# Fitting a minibinder to a Clostridium DUF5780 protein

An exposed β-strand poses two chemical problems at once. Its backbone needs hydrogen-bond partners in the proper register, while the surrounding mix of nonpolar and charged side chains needs a complementary surface. Here a 75-residue minibinder meets such a site on a DUF5780 domain-containing protein from Clostridium. All structures and binding changes below are computational predictions, not observations.

Target sequence: MVIPDYFEVNDEARVIVKNNTDKVVKKFTIGILMYDENGYPIKSGVLAGGSHLFNGKSDSANIQAGQTFGYDRAWNIYTDYGTVKQIIACVKTVEYYDGSKWSNDYYTYWEKEHLKNPLK

Starting binder: MPFVVYRFVRKKGKRYRITSEVARAETLEEALALKKELESLPPPEGEEYLYLVDPADNPLTVIRALEIEEEEEEQ

Predicted starting complex, target first:
């Protein structure tokens, strides 16, 4: 078989979440940290902000009560600063169709503990 | 209990982690202490463990976190 002559596609990040509530989740935001194979942090590509913290948004998630979401989509994080082999993620905010919102009071702790720090 | 300790497992050769709940705690300090204690234990051979703390009332549980590269065609 002949291997096509093209570059590898930019790295993507996929996070699968489950809606643990009895309400439809309209949209959410999520922080994603990226790492190489040895657990050293990597910045997202220039087109994705060029930052160790990638801010993901899903503006039309429409996650039904009890359902999982994310198997059919991903955030493009591009790879300008090394090959991303591992990610971790933390849900930051959730918004419902009734206008109510949930915010992760411990998101800043997660960020401070992990941002620019090796995994482990 | 308002805090959950999650374990993320990556098996050898996989590019994704799978999440399970392994403990709950009444305070953040207690949850962090459990996390540190669990981190001191060696994982099974061929597996890597990562522990993260999150609120129990989080509407969306991360059950899988992975990085995706373009699918390679096998010969």
């Amino acid at each position: 078989m002949v291997i096509p002559d093209y570059f590898e596609v930019n790295d993507e990040a996929r996070v699968i979440v489950k809606n643990n509530t009895d309400k439809v989740v309209k949209k959410f935001t999520i922080g994603i940290l990226m790492y190489d194979e040895n657990g050293y942090p990597i910045k997202s590509g220039v087109l994705a902000g060029g930052s160790h913290l990638f801010n993901g948004k899903s503006d039309s998630a429409n996650i039904q009560a009890g359902q999982t979401f994310g198997y059919d989509r991903a955030w493009n994080i591009y790879t300008d600063y090394g090959t991303v082999k591992q990610i971790i993620a933390c849900v930051k905010t959730v918004e419902y169709y009734d206008g109510s919102k949930w915010s992760n009071d411990y998101y800043t702790y997660w960020e401070k503990e992990h941002l620019k720090n090796p995994l482990k | 209990m308002p805090f959950v300790v999650y374990r993320f497992v990556r098996k050898k050769g996989k590019r994704y982690r799978i999440t399970s709940e392994v403990a709950r705690a009444e305070t953040l300090e207690e949850a962090l202490a459990l996390k540190k204690e669990l981190e001191s234990l060696p994982p099974p051979e061929g597996e890597e463990y990562l522990y993260l703390v999150d609120p129990a009332d989080n509407p969306l549980t991360v059950i899988r976190a992975l990085e995706i590269e373009e699918e390679e065609e096998e010969q």

The binder's fourth strand initially pairs with the target from Glu12 to Lys18. Each round makes replacements in the reference, meaning the best design so far, and is judged against it. Residues belong to the binder unless assigned to the target.

## Round 1

How would binding shift if the binder took on Tyr16→Trp/Ala65→Leu/Glu69→Gly?

It is predicted to strengthen, and this variant becomes the reference. Ala65 meets only target Ile87, whereas leucine also reaches target Val15 and Ile88. Trp16 rests against target Arg14 and Ile16, where tyrosine has no lasting contact. Gly69 gives up a salt bridge to target Lys85 but removes a negative charge near target Asp11. Added nonpolar burial may help, though no single replacement can be credited.

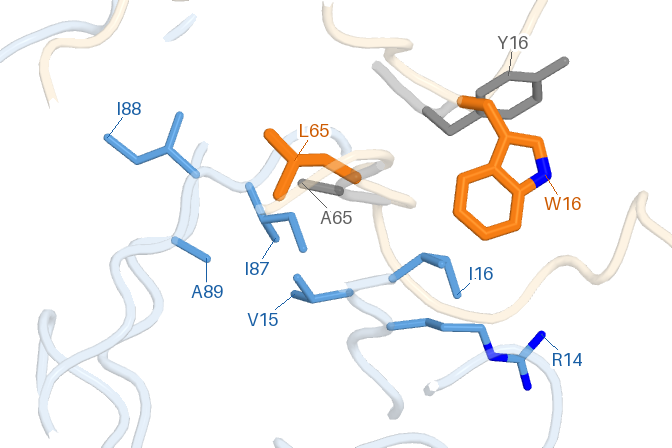
Ala65→Leu and Tyr16→Trp near target Arg14, Val15, Ile16, Ile87 and Ile88, with old side chains gray, new ones orange and target residues blue. Here and below, any dashes link polar atoms that lie close in one sampled model; the discussion ignores those that don't recur across predictions.

## Round 2

How does Tyr49→Lys/Leu52→Lys/Pro59→Ala fare compared with the reference?

It fares far worse in the prediction. The variant cannot be placed reliably, so its contacts are unknown. In the reference, Leu52 covers target Ile88, Pro59 nestles against target Thr21, Val94, Tyr96 and Trp102, and Tyr49 only grazes the target. Adding charge to one patch while shrinking the ring at the other plausibly spoils the fit.

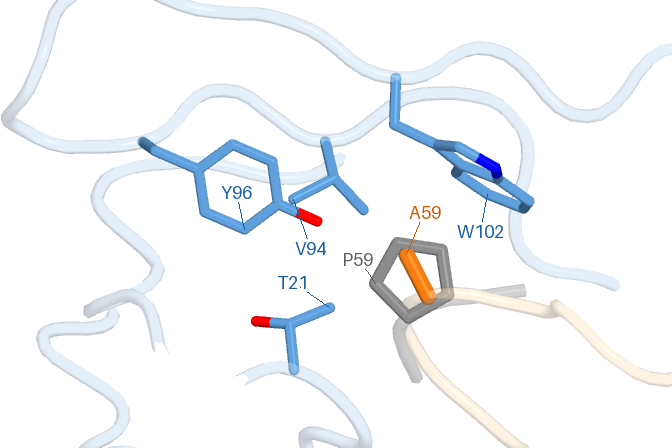
Pro59→Ala beside target Thr21, Val94, Tyr96 and Trp102.

## Round 3

Is Leu60→Lys/Arg64→Ile/Glu73→His a better binder, a worse one, or equivalent?

A far worse binder, as modelled, with no dependable bound arrangement. Leu60 normally fills a pocket lined by target Val17, Phe28, Ile63, Val91 and Val94, where burying a charge should be costly. Isoleucine also cannot make Arg64's hydrogen bond to target Tyr71, so the blame may be shared. Glu73 has no regular partner to lose.

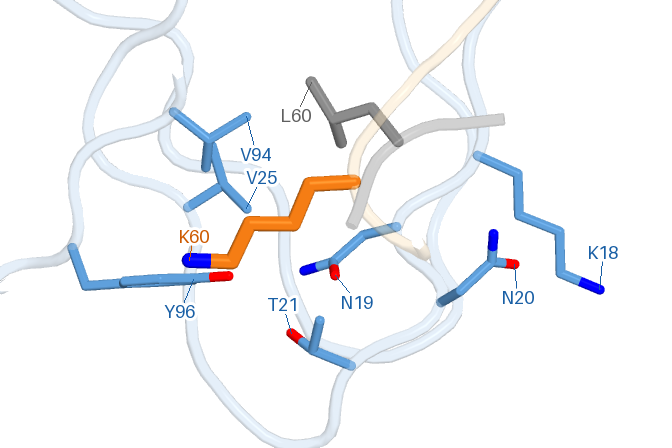
Leu60→Lys, overlaid on the earlier pose, near target Asn19, Val25, Val94 and Tyr96.

## Round 4

Should I prioritize Tyr49→Glu/Pro55→Lys/Pro59→Gln when choosing binders to make?

No, predicted binding falls sharply. Lys55 gains a salt bridge to target Asp105 but loses proline's packing against target Trp102 and Asn104. Gln59 hydrogen-bonds to target Tyr96 but leaves target Val94, and Glu49 finds no partner. The binder shifts, breaking the hydrogen bonds from Asp54 and Asp57 to the target. The new polar contacts seem a poor trade for the two rings.

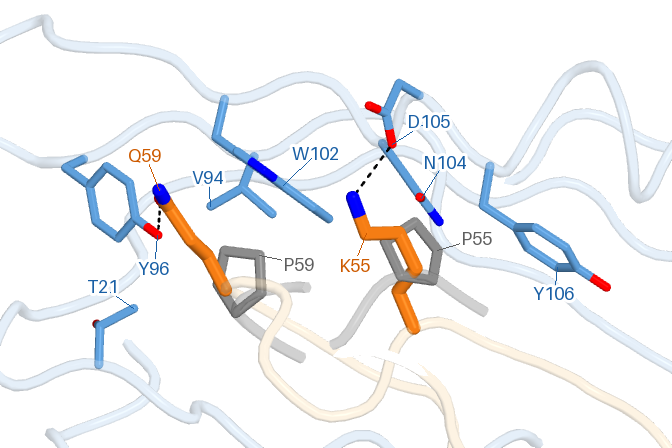
Pro59→Gln and Pro55→Lys with target Val94, Tyr96, Trp102, Asp105 and Tyr106.

## Round 5

How does Asp57→Thr/Pro59→Met/Leu66→Asp change binding?

It severely erodes predicted binding, and no trustworthy complex emerges. In the reference, Asp57 hydrogen-bonds to target Trp102, Pro59 lies against that same residue, and Leu66 pairs with target Arg14. This round alone cannot separate the three effects.

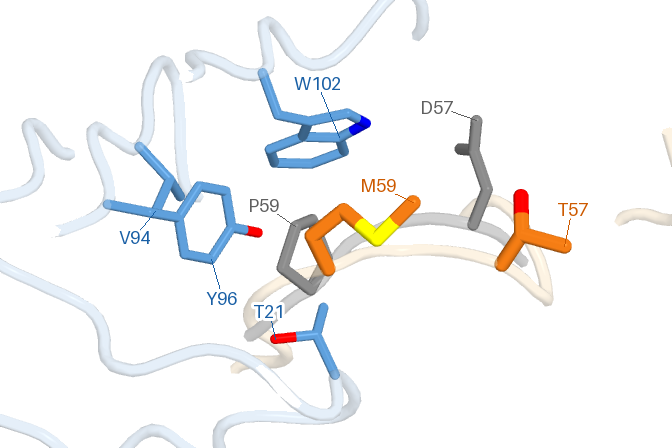
Pro59→Met and Asp57→Thr near target Thr21, Val94, Tyr96 and Trp102.

## Round 6

How would binding shift with Leu66→Asp alone?

It is expected to stay about the same, and the reference stands. Aspartate keeps leucine's backbone hydrogen bond and packing with target Arg14. Backbone pairing may matter more here than the side chain, which points to positions 57 and 59, or the combination, for the loss in round 5.

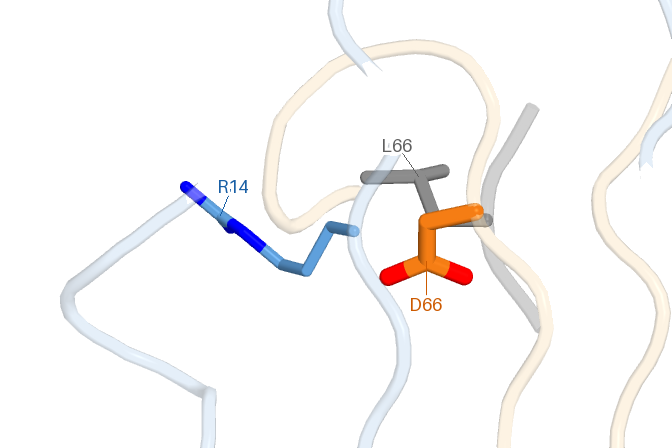
Leu66→Asp beside target Arg14.

## Round 7

Could you describe how Glu71→Leu fares against the reference?

It fares about equally in the model and is not kept. Glutamate's salt bridge to target Arg14 gives way to a glancing touch from leucine. That charge pair apparently adds little, as is common when water competes for both partners.

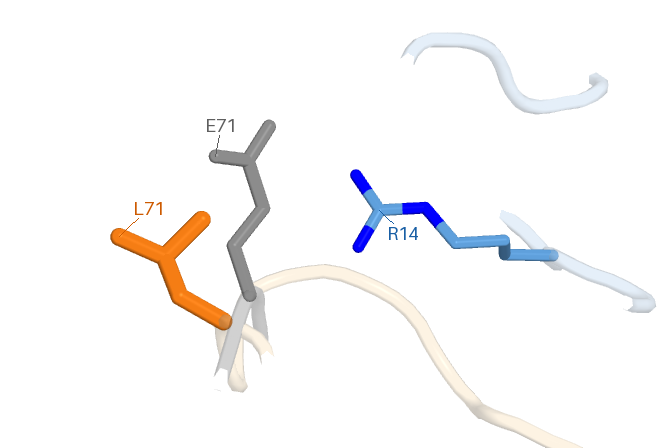
Glu71→Leu near target Arg14.

## Round 8

Does Glu67→Leu make a better, worse or equivalent binder?

A better binder by prediction, and it becomes the reference. Glutamate on the fourth strand touches target Lys85 and Gln86. Leucine retains both and adds target Val84 and Ile87. Despite the nearby lysine, this spot seems to reward nonpolar packing over negative charge.

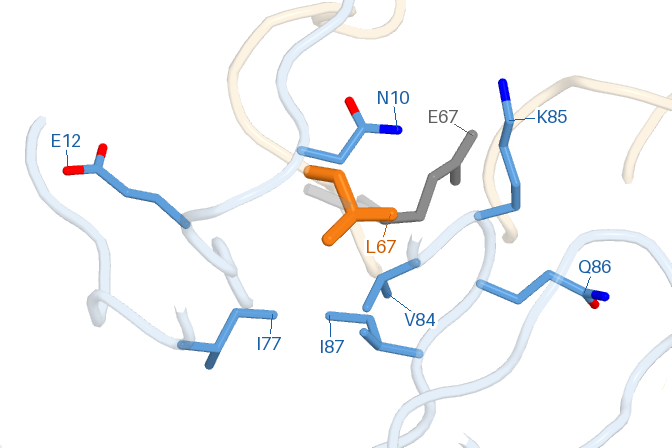
Glu67→Leu among target Val84, Lys85, Gln86 and Ile87.

## Round 9

Should Val53→Ile get priority?

There is no particular reason, since computed binding is about unchanged. Valine on the third strand touches target Tyr106, while isoleucine holds no consistent contact. The salt bridge from Lys35 to target Glu113 also disappears, suggesting that neither interaction is decisive. Valine stays.

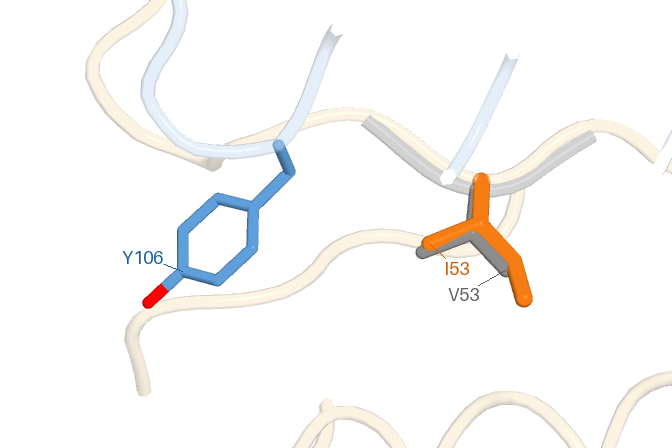
Val53→Ile near target Tyr106.

## Round 10

What does Ile68→Lys do to binding?

It erodes modelled binding. Lysine preserves the backbone hydrogen bond and packing with target Glu12 but loses isoleucine's contacts with target Arg14 and Ala74. A branched nonpolar side chain probably covers this end of the strand better than a flexible charged one.

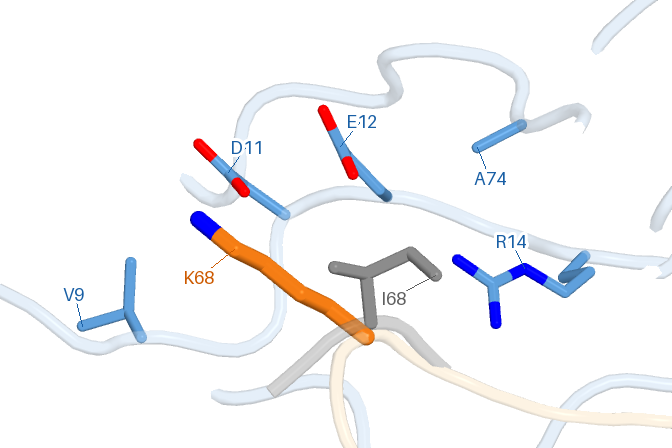
Ile68→Lys with target Glu12, Arg14 and Ala74.

## Round 11

How would binding respond to Asn58→Ser?

It is predicted to weaken. Serine still touches target Trp102 and gains a backbone hydrogen bond to target Asn20. However, Asp57 loses its hold on target Trp102, and Leu60 parts from target Val25. Asparagine may help shape this loop for its neighbors.

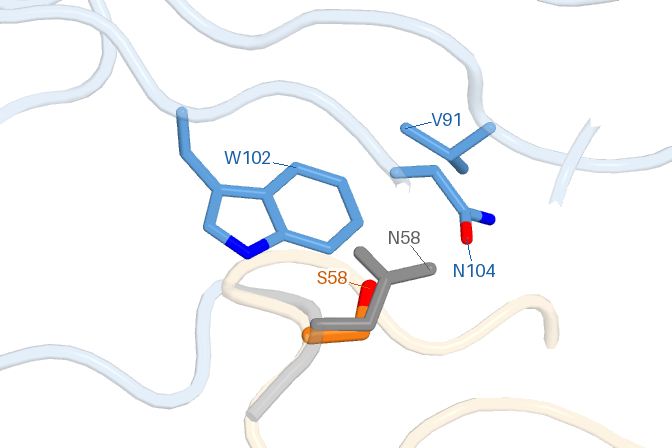
Asn58→Ser near target Val91, Trp102 and Asn104.

## Round 12

How does Tyr49→Arg/Leu60→Ala/Arg64→Lys compare with the reference?

It fares far worse in the calculation. Ala60 reaches only target Val17 and Val91, abandoning target Asn19, Val25, Phe28, Ile63 and Val94. Lys64 keeps the pairing with target Ile16 and adds a hydrogen bond to target Tyr71, while position 49 remains unengaged. The underfilled pocket is the likeliest cause, although it is not tested alone.

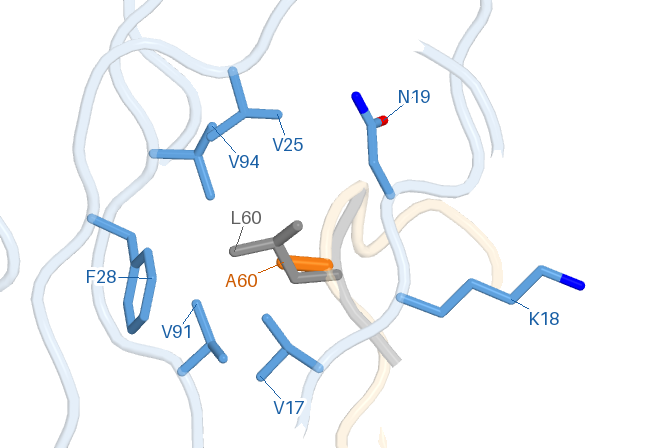
Leu60→Ala among target Val17, Val25, Phe28, Val91 and Val94.

## Round 13

How should Ile63→Leu be rated: better, worse or equivalent?

Better, according to the prediction, and it becomes the reference. Both isomers pair with and lie against target Ile16, but leucine also reaches target Val17 and Lys18, perhaps because it branches farther from the backbone. Distant gains may contribute too: Arg10 bonds to the backbone of target Glu37, Arg15 pairs with target Glu8, and Ile68 extends backbone pairing to target Asp11.

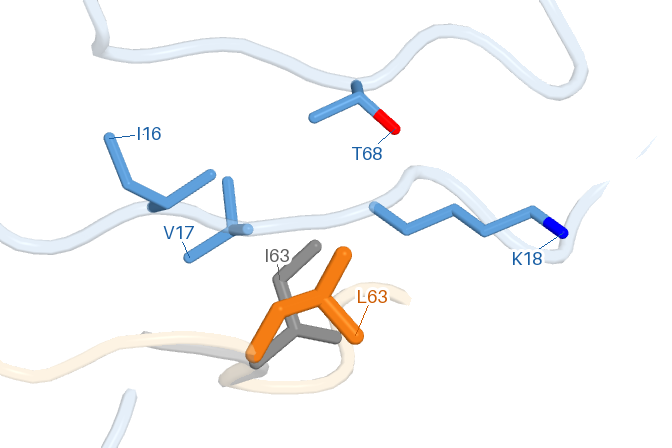
Ile63→Leu beside target Ile16, Val17, Lys18 and Thr68.

## Round 14

Is Gly13→Lys worth prioritizing?

No, predicted binding falls. Glycine's backbone hydrogen bond to target Glu37 gives way to simple packing. Arg10 also loses its links to that glutamate, and Arg15 its salt bridge to target Glu8. Glycine may permit a turn that positions both arginines.

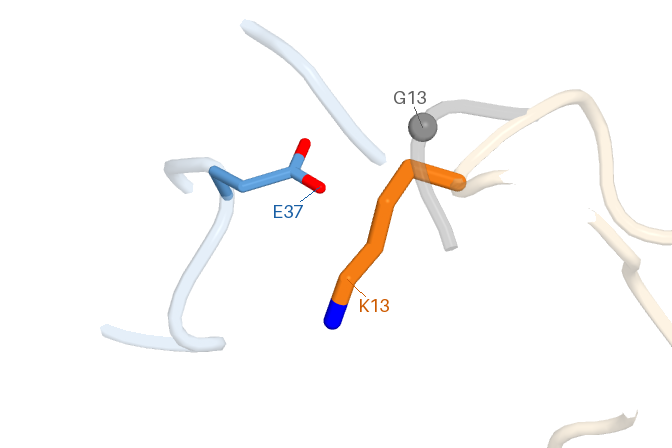
Gly13→Lys beside target Glu37.

## Round 15

How does Glu72→Lys affect binding?

It leaves computed binding roughly as is, and the reference stands. This tail position trades contact with target Tyr6 for backbone pairing with target Phe7 and packing against target Phe7 and Val9. Meanwhile Glu73 loses its backbone bond to target Asp5. The tail seems to have several comparable resting places.

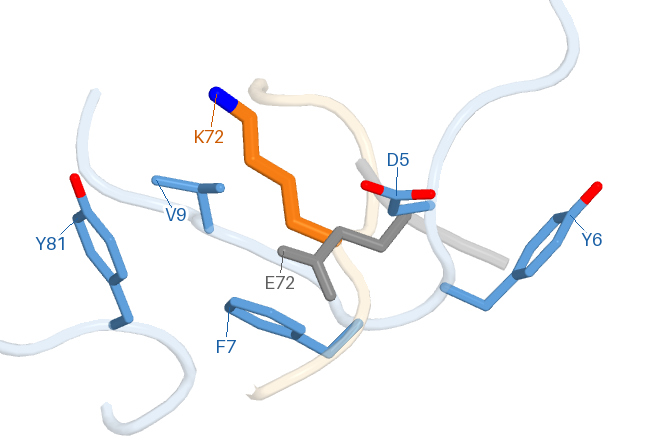
Glu72→Lys near target Asp5, Tyr6, Phe7 and Val9.

## Round 16

How would binding shift if the binder took on Pro59→Lys?

It is predicted to weaken greatly. Lysine keeps the backbone bond to target Asn20 and contact with target Thr21 and Trp102, but loses target Val94 and Tyr96. The distant links to target Glu37 also vanish. This single replacement isolates position 59, where proline's compact, rigid ring seems to suit the aromatic surface. That also fits the results with alanine, glutamine and methionine in combined replacements.

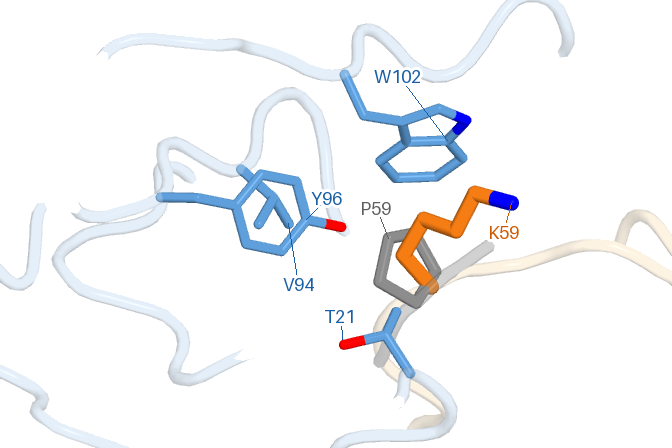
Pro59→Lys with target Thr21, Val94, Tyr96 and Trp102.

## Round 17

How does Leu63→Ile/Glu73→Lys/Gln75→Lys fare beside the reference?

It is predicted to fare far worse. Ile63 surrenders target Val17 and Lys18, Lys73 loses the backbone bond to target Asp5, and Lys75 leaves target Pro4. The links to target Glu37 go as well. Undoing round 13 probably explains part of the drop, but the tail's share is unresolved.

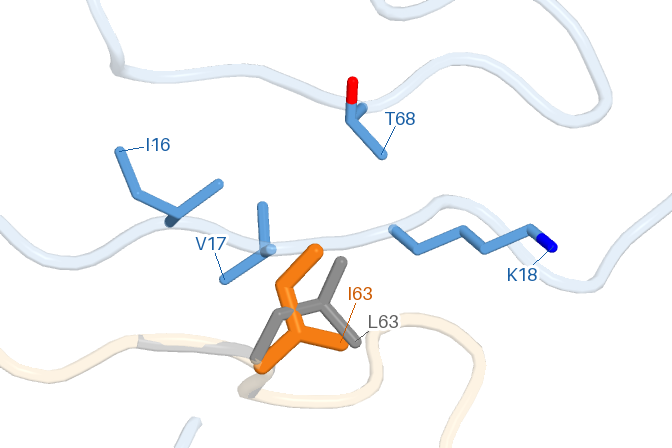
Leu63→Ile beside target Ile16, Val17, Lys18 and Thr68.

## Round 18

Is the Leu67→Glu variant better, worse or equivalent?

Far worse, as modelled. Leucine spans target Asn10 and Val84 through Ile87, whereas glutamate touches only target Lys85. Arg15 also lets go of target Glu8 and Asn10. This reversal of round 8 supports a preference for nonpolar bulk here.

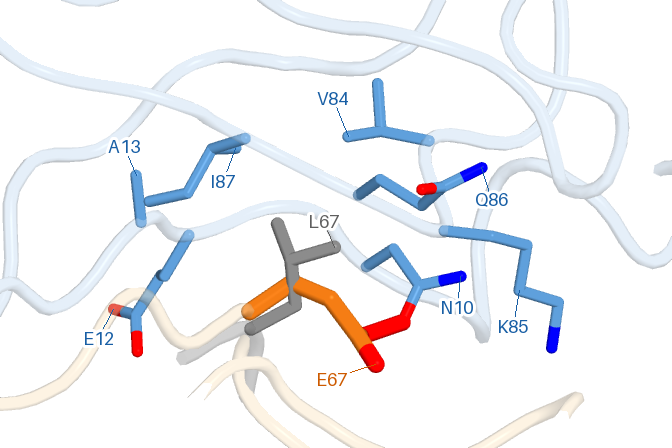
Leu67→Glu among target Asn10, Val84, Lys85, Gln86 and Ile87.

## Round 19

Should I give Glu72→Gly priority?

There is no particular reason, as predicted binding is about unchanged, and glutamate stays. Glycine loses the contact with target Tyr6, and Glu73 separates from target Asp5, shedding both a backbone bond and a close approach of like charges. These effects may be small or may cancel.

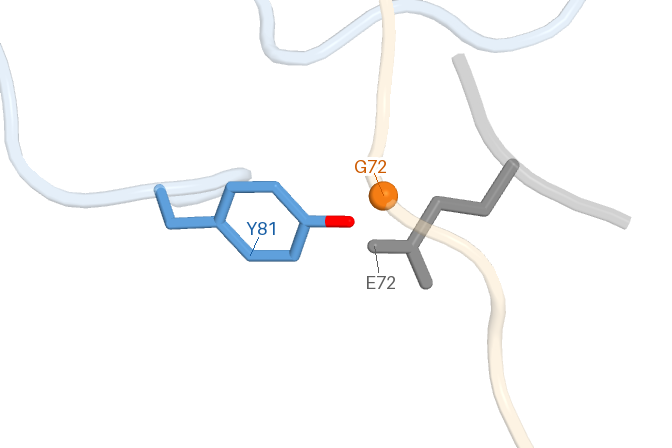
Glu72→Gly near target Tyr81, with the old binder overlaid on the new pose.

## Which design comes out best?

The reference from round 13 is predicted to bind far better than the starting design. It carries Tyr16→Trp/Ile63→Leu/Ala65→Leu/Glu67→Leu/Glu69→Gly.

Final binder: MPFVVYRFVRKKGKRWRITSEVARAETLEEALALKKELESLPPPEGEEYLYLVDPADNPLTVLRLLLIGEEEEEQ

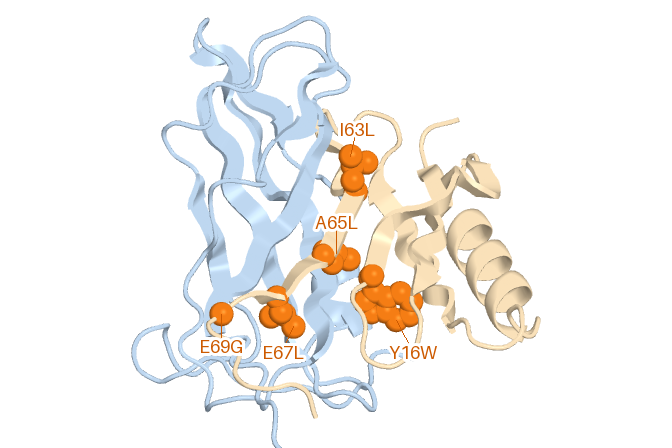
The final complex, with the target pale blue, the binder pale orange and side chains that differ from the start as orange spheres.

## What does this target want from a binder?

The predictions favor backbone pairing along the target from Asp11 to Asn20, supported by closely fitting nonpolar side chains. At one end, they favor proline at binder position 59 against target Val94, Tyr96 and Trp102, and probably leucine at 60 to fill the adjacent pocket. Along the strand, they prefer leucine to isoleucine at 63, leucine to glutamate at 67, and isoleucine to lysine at 68. Trp16, Leu65 and Gly69 are supported only as a group. Gly13 and Asn58 appear worth keeping for the neighbors they help position.

The replacements tried alone at 53, 66, 71 and 72 make little predicted difference. The changes to avoid are charge at 59, 67 or 68 and, on evidence from combined replacements, a charged or small residue at 60. A new hydrogen bond or salt bridge is not expected to help if it costs the packing around it.